Student: What stands out about this site on the TrkA-N domain-containing protein from Clostridium?

Tutor: A methionine on one of its helices, in a hydrophobic patch with lysines at the edges.

Student: Here is the target: MYNAIIGTGIFTKLLIENFIESNKNIILISNKDDLEKFKNDTSIIKKSLDIKNSKLIRYEILSKNYSKTIIYTDNDMLTLMLAESLKDIDNIYAIFNSKSINKLVTSNCNCLFIDEIFKKYFNEEIL

And here is the starting design, a 91-residue minibinder: MISLKEVIELFAERLEEIMNDDDSGFDDFEMEALVISYNILKKILEEDDYTPENYELLFIMLDFYPEKNDEDFKEIRELAEESREEEEEEQ

Predicted complex (target, then binder):
């Protein structure tokens, strides 16, 4: 059973490592140029899709029955647009870089905000 | 000197112009994003909800849209950067 990551960003390699260390199968779905940065990650399946084509992405997710689907891109507007397109599908998780995008989030999504998580960890462990 | 309110007003006005222009050069996905961006900017203006965190939101929106499609977005981004820098200097 596979988990999907849609898009790429600065933490994508960390996400992949966590899945692999947990013995979870993963497919990385993104634009061809994005996937080029991961050409040496031979332990994962890579699939080239135009992630600005939300209907195409929605079809992929509905047809493949992934266990968990993680949306994470380098621009929070793109992440938001994809999450909104998939909002009626179970097991969709949206990871945003900035809590500022939360003003635009209108759906009940499983949302994570990296800057908020880091800030909370810094306050708990160092301050 | 341009205020955060003035930057938001300029951006919302430009988004509205694009949404009403059949030949804007933005695809359907980008237009959907424009509508979402417009709606939140209008809400900020209507509620007078001006906070420094709005600058980060403006940059997220502006970075999503290609500059080649609208030179005004480039100007608005520059004004937002100037507005934020001036506000930081006053502190």
């Amino acid at each position: 059973m596979y988990n999907a990551i849609i898009g790429t960003g600065i933490f994508t390699k960390l996400l992949i490592e966590n899945f692999i260390e947990s013995n979870k199968n993963i497919i990385l779905i993104s634009n061809k140029d994005d996937l080029e940065k991961f050409k040496n990650d031979t332990s994962i399946i890579k699939k080239s899709l135009d992630i600005k084509n939300s209907k195409l992405i929605r079809y992929e997710i509905l047809s493949k029955n992934y266990s968990k689907t993680i949306i994470y891109t380098d621009n929070d507007m793109l992440t938001l647009m994809l999450a909104e397109s998939l909002k009626d599908i179970d097991n969709i998780y949206a990871i945003f870089n900035s809590k500022s995008i939360n003003k635009l989030v209108t759906s009940n999504c499983n949302c994570l905000f990296i800057d908020e998580i880091f800030k909370k960890y810094f306050n708990e462990e160092i301050l | 000197m341009i205020s955060l309110k003035e930057v938001i007003e300029l951006f919302a006005e430009r988004l509205e112009e694009i949404m009403n222009d059949d030949d804007s050069g933005f695809d359907d996905f980008e237009m959907e994003a424009l509508v979402i961006s417009y709606n939140i900017l209008k809400k900020i203006l209507e509620e007078d909800d001006y906070t420094p965190e709005n600058y980060e939101l403006l940059f997220i929106m502006l970075d999503f849209y290609p500059e080649k499609n609208d030179e005004d977005f480039k100007e608005i981004r520059e004004l937002a950067e100037e507005s934020r820098e001036e506000e930081e200097e006053e502190q």

How do they meet?

Tutor: That methionine is the target's M81. The binder's second helix lays F29, E32 and A33 against it, while the third brings L57, I60, M61 and F64 to the target's N75 to L78 stretch and its S100 to L104 helix. Binder E30 and D49 form salt bridges with target K52 and K103. All structures and outcomes here are computed, with each change judged from a modelled interface rather than measured.

Student: Relative to the starting design, is the F64I mutant a tighter or a looser binder?

Tutor: Looser, the model predicts. F64, on the binder's third helix, rests against target N75, M77 and L78. Isoleucine keeps only M77, and binder I36 and M61 lose touch with target L104. A shorter, branched side chain probably cannot span the ring's patch.

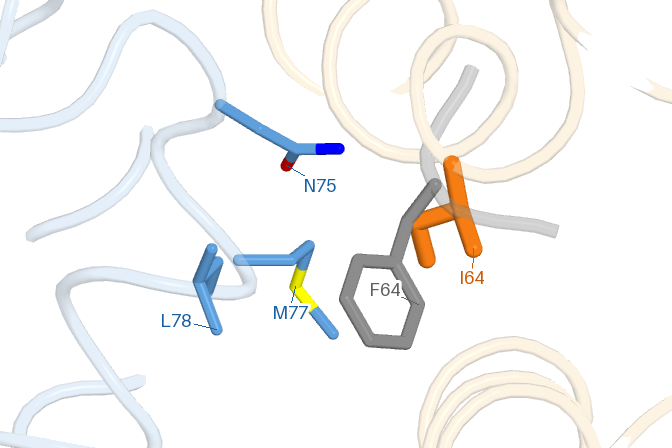
F64I beside target N75, M77 and L78, with the old side chain gray, the new one orange and target residues blue. Here and below, any dashes link polar atoms that lie close in one sampled model; the text counts only contacts that most of the models share.

Student: Would ordering A33T give me a better binder than I have now?

Tutor: No, a much worse one is predicted. A33, on the second helix, sits against target M81, and with threonine the model cannot place the binder reliably. I infer that there is little room here for a branched, partly polar side chain.

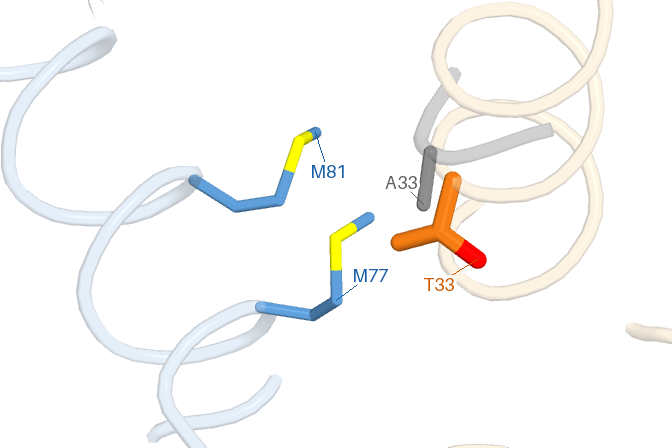
A33T with target M77 and M81.

Student: Is L34M likely to gain or lose affinity?

Tutor: Likely to gain, by prediction, so it becomes the running best. Neither residue at this second-helix position keeps in contact with the target. Elsewhere, binder N54 and E56 gain hydrogen bonds to target K103 and S100, while I40 loses target K103 and M61 loses target L104. Methionine may subtly resettle the binder's helices, but any effect looks indirect.

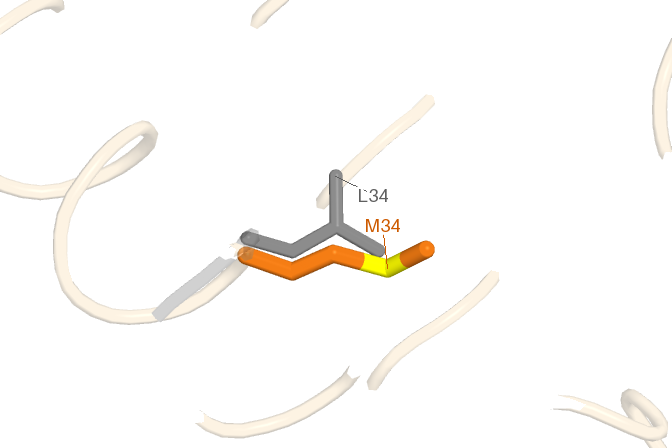
L34M, with no target residue near enough to draw.

Student: Does the binder bind better with M61G?

Tutor: No, far worse in the prediction. M61, on the third helix, only grazes target M77 and L104, yet glycine leaves no trustworthy docking. Glycine removes the side chain and favors helices poorly, so the damage may be to the binder's own structure.

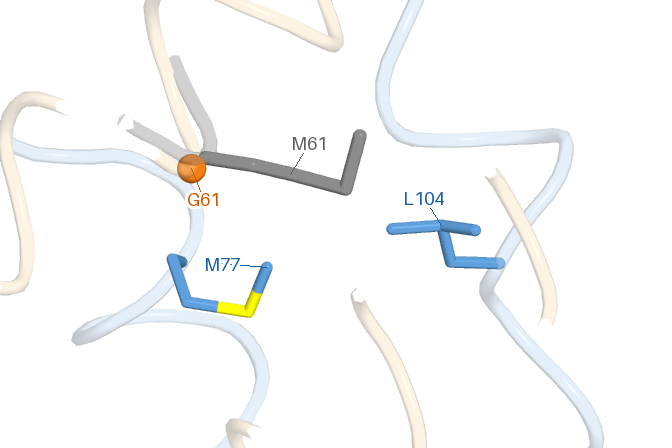
M61G with target M77 and L104.

Student: Against the running best, is E53M tighter or looser?

Tutor: Much looser, as modelled. E53, on the third helix, lies against target S100 and hydrogen-bonds to it through the backbone. Methionine touches target K99 and S100 but lacks that bond, and the hydrogen bonds from binder N54 and E56 to target K103 and S100 go too. This polar edge seems a poor home for a greasy side chain.

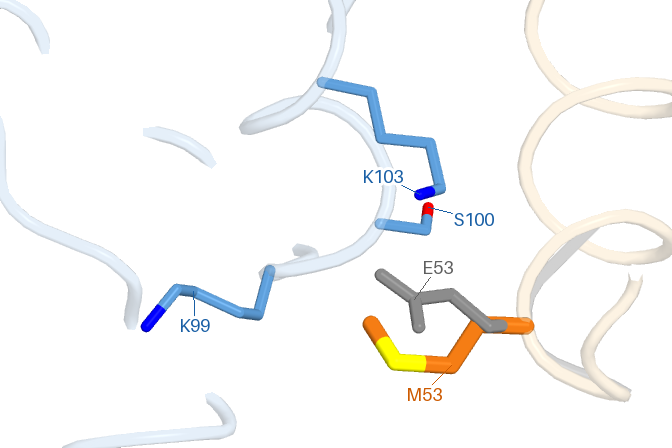
E53M with target K99, S100 and K103.

Student: Would F64L be a better binder to order?

Tutor: No, it is expected to be much worse. Leucine keeps target N75 and M77 but misses L78, as isoleucine does. Binder F29 also loses target S54, I36 loses L104, and E53 loses its backbone bond to S100. Hydrophobicity alone appears insufficient here, and the ring's reach and flat shape probably matter.

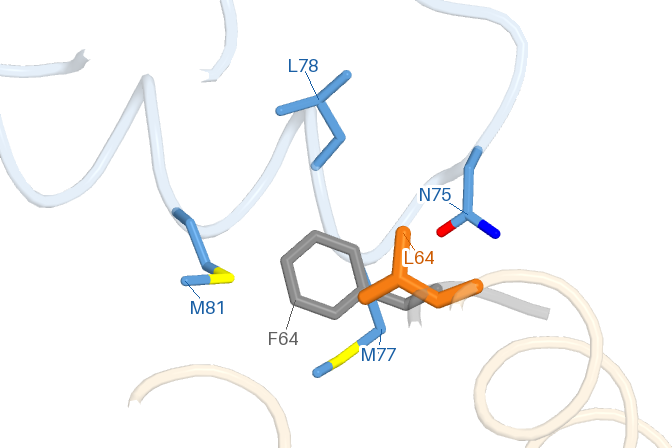
F64L with target N75, M77, L78 and M81.

Student: Should I expect E67D to gain or lose affinity?

Tutor: To gain, the model says, and it joins L34M in the running best. This loop position makes no lasting target contact with either acid. Binder E30 forms its salt bridge with target K52 again, while E56 loses hydrogen bonds to target S98 and S100. The shorter side chain may adjust the loop, but the contacts do not settle the cause.

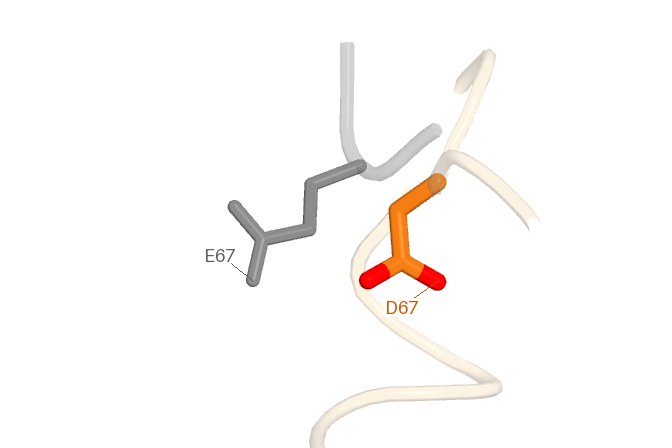
E67D, with no target residue close enough to show.

Student: Is binding better with I60L?

Tutor: No, it is computed to be far worse. I60, on the third helix, nestles against target D76 and M77 and makes a backbone hydrogen bond to N75. Leucine retains only D76, while binder E30 loses its salt bridge and L57 loses target S100. Moving the branch outward apparently spoils a close fit.

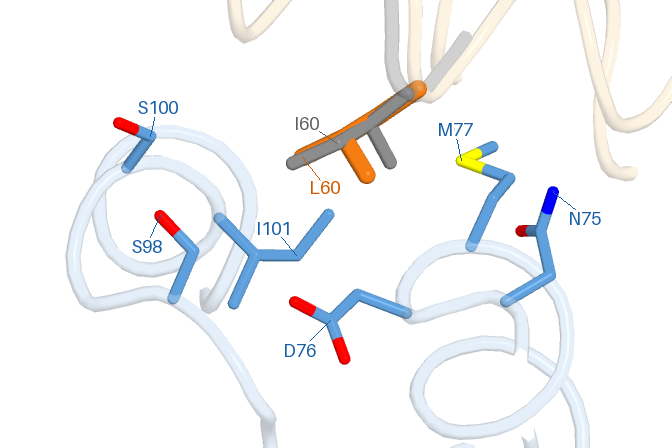
I60L with target N75, D76, M77, S98, S100 and I101.

Student: Is the F29N mutant tighter or looser than the running best?

Tutor: Far looser, by prediction. F29, on the second helix, covers target K52, S54, L78 and M81. Asparagine hydrogen-bonds to S54 and still touches M81, but gives up K52 and L78. Binder E30 loses its salt bridge, and E56 gains a hydrogen bond to target S98 but nears the like-charged D115. The new polar contacts probably cannot repay the lost hydrophobic cover.

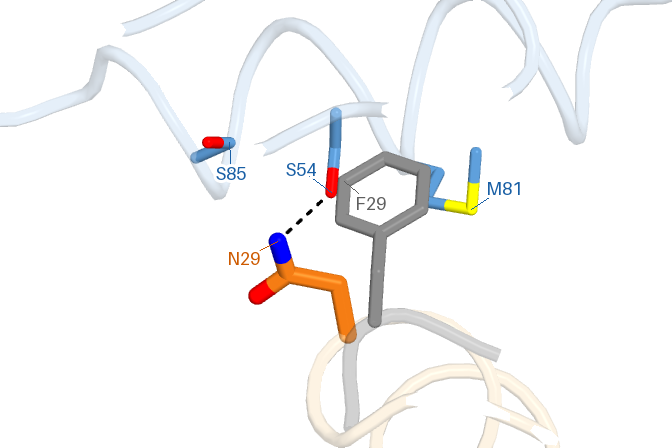
F29N with target S54, M81 and S85, the old binder laid onto the new pose.

Student: Would ordering L57A get me a better binder?

Tutor: No, a far worse one, according to the model. L57, on the third helix, fits among target S100, I101, K103 and L104. With alanine, no convincing complex emerges. Leucine likely anchors this side of the interface, filling space that a methyl group leaves empty.

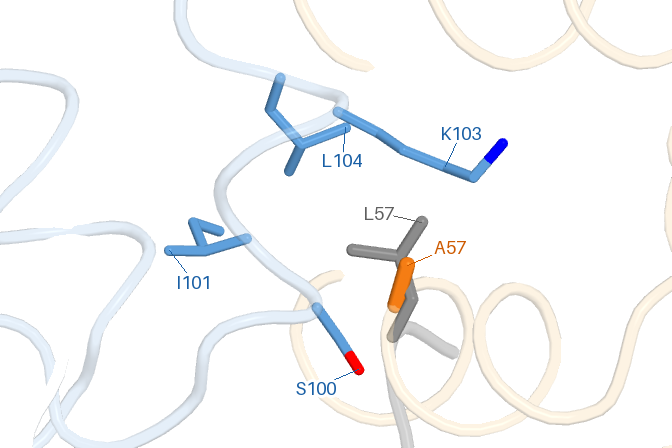
L57A with target S100, I101, K103 and L104.

Student: Is F29L likely to gain affinity or lose it?

Tutor: Likely neither; predicted affinity about holds, and the running best stays. Leucine keeps target K52 and M81 but drops S54 and L78. Meanwhile binder D27 gains a salt bridge to K52, and E30 settles against that lysine, perhaps compensating. Position 29 seems to need hydrophobic character more than a ring.

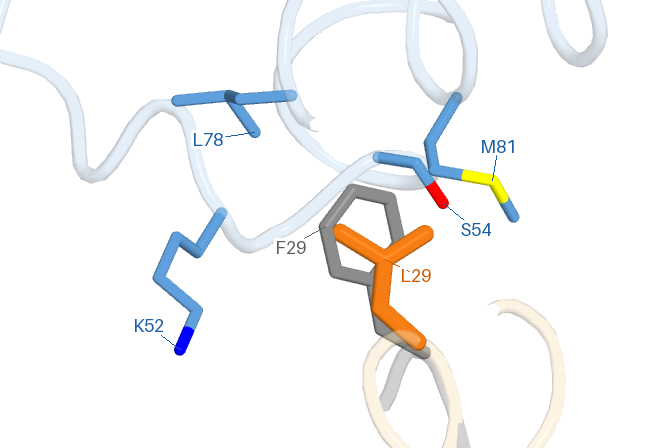
F29L with target K52, S54, L78 and M81.

Student: Does the binder do better with F29M?

Tutor: Yes, better binding is predicted, and the running best now carries it alongside L34M and E67D. Methionine keeps target K52, L78 and M81, lets go of S54 and reaches L82. Binder D27 and E30 gain the same K52 contacts as with leucine, so the likelier advantage is a long, flexible chain that follows the hydrophobic surface further.

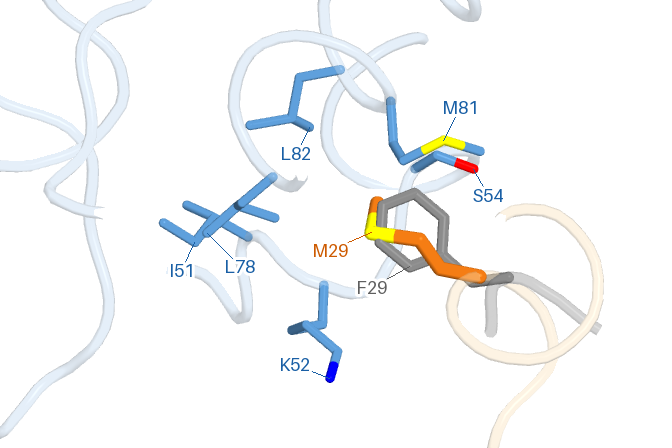
F29M with target I51, K52, S54, L78, M81 and L82.

Student: Does F64N make a tighter or a looser binder?

Tutor: A much looser one, computationally. With asparagine replacing the ring against target N75, M77 and L78, the model finds no dependable binding arrangement. A small polar amide presumably leaves the methionine and leucine uncovered, consistent with the other smaller residues here.

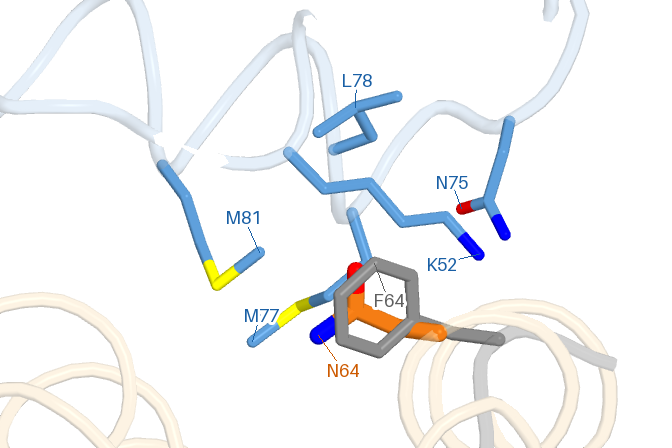
F64N with target K52, N75, M77, L78 and M81.

Student: If I order K42E, do I get a better binder?

Tutor: No, a roughly equivalent one is predicted, so it is not kept. Position 42, on the second helix, has no persistent target contact before or after. Reversing a charge away from the interface seems to matter little.

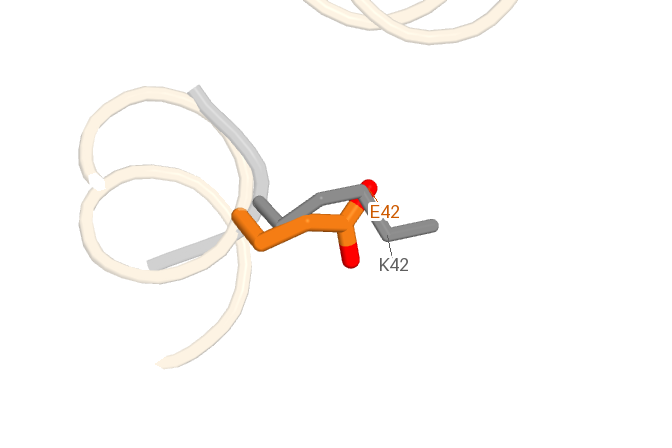
K42E, with no target residue within drawing range.

Student: How do you assess E32K, a gain or a loss in affinity?

Tutor: A predicted loss. Glutamate and lysine alike only brush target M81 from the second helix. Binder M29 picks up target S54, but D27 loses its salt bridge to K52. Added positive charge may be unwelcome on a face approaching that lysine, though the direct contacts explain little.

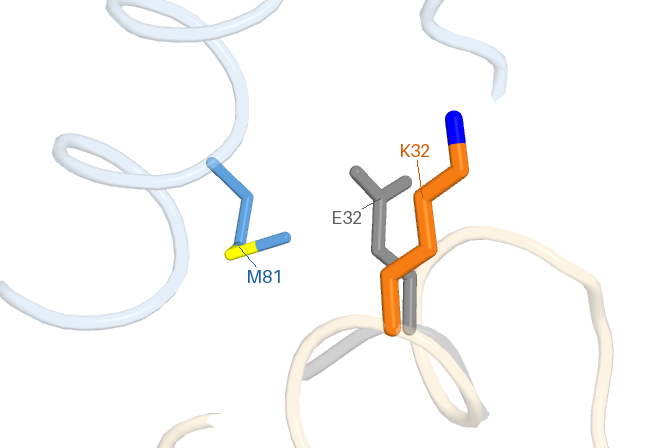
E32K with target M81.

Student: Does D27N improve binding?

Tutor: No, modelled binding is about the same, and D27 stays. This loop aspartate pairs with target K52, whereas asparagine merely skims it. Binder F64 gains a backbone hydrogen bond to K52. The D27 salt bridge looks dispensable, perhaps because E30 already supplies an opposite charge, so its loss is unlikely to explain E32K alone.

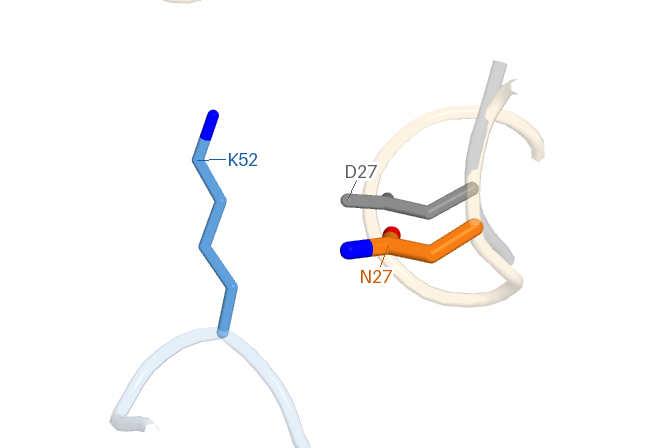
D27N with target K52.

Student: Compared with the running best, is D48G tighter or looser?

Tutor: Neither; predicted affinity roughly matches, and the change is left out. Position 48 lies in a binder loop and holds no steady contact with the target either way. A loop probably accommodates glycine more easily than the helix around M61 does.

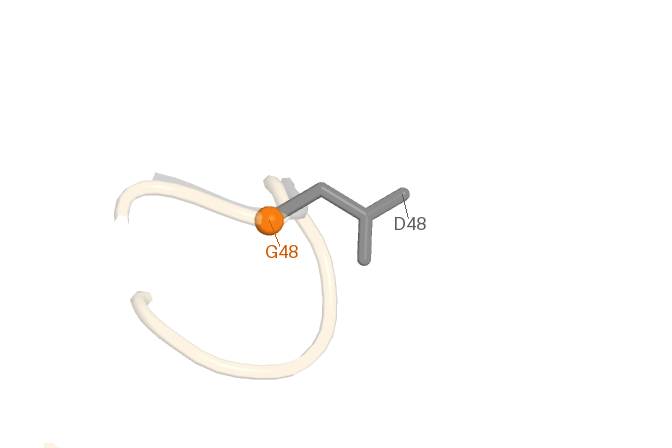
D48G, with no target residue nearby to draw.

Student: Would an order for E53Y bring me a better binder?

Tutor: No, the prediction is far worse. In the running best, E53 only just meets target S100, and tyrosine makes glancing contact with S100 and K119. Those contacts hardly explain so large a drop. Both methionine and tyrosine remove a negative charge near target lysines, which may be the shared cost.

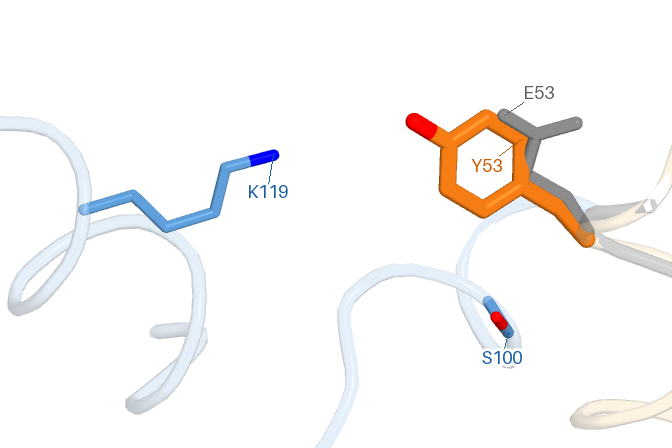
E53Y with target S100 and K119.

Student: Which design is best overall?

Tutor: The one with F29M+L34M+E67D, predicted to bind far better than the start, with a confidently modelled interface. Of those changes, only F29M sits directly against the target.

Its sequence is: MISLKEVIELFAERLEEIMNDDDSGFDDMEMEAMVISYNILKKILEEDDYTPENYELLFIMLDFYPDKNDEDFKEIRELAEESREEEEEEQ

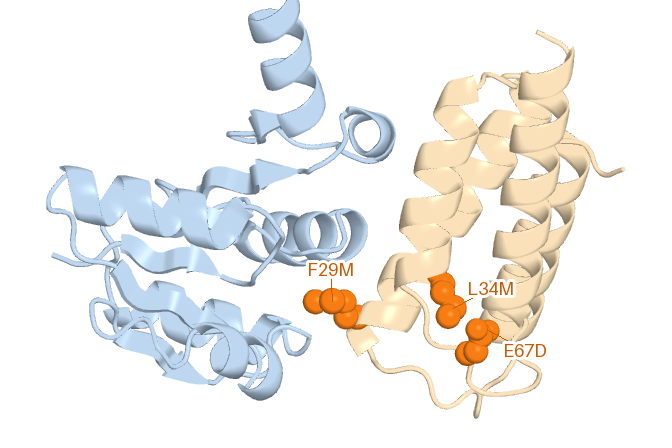
The final complex, with the target pale blue, the binder pale orange and the side chains that differ from the start as orange spheres.

Student: So what does this target want from a binder?

Tutor: The predictions favor closely fitted hydrophobic cover over the target's M77, L78, M81, L82 and L104. On the binder, that means flexible methionine at 29, small alanine at 33, leucine at 57 against the S100 to L104 helix, isoleucine at 60 against D76 and M77, and phenylalanine at 64. M61 is worth keeping despite its light contact. I36 and I40 complete the patch, though no mutant tests them.

Around the rim, the modelled interface pairs binder E30 and D49 with target K52 and K103, and the predictions prefer glutamate at 32 and 53, while the charge at 27 seems optional. Away from the contact surface, they favor methionine at 34 and aspartate at 67. They argue against asparagine at 29 or 64, threonine at 33, smaller side chains at 57, 61 or 64, lysine at 32, and methionine or tyrosine at 53. Even leucine for isoleucine at 60 is predicted to cost heavily, so shape appears to count as much as hydrophobicity.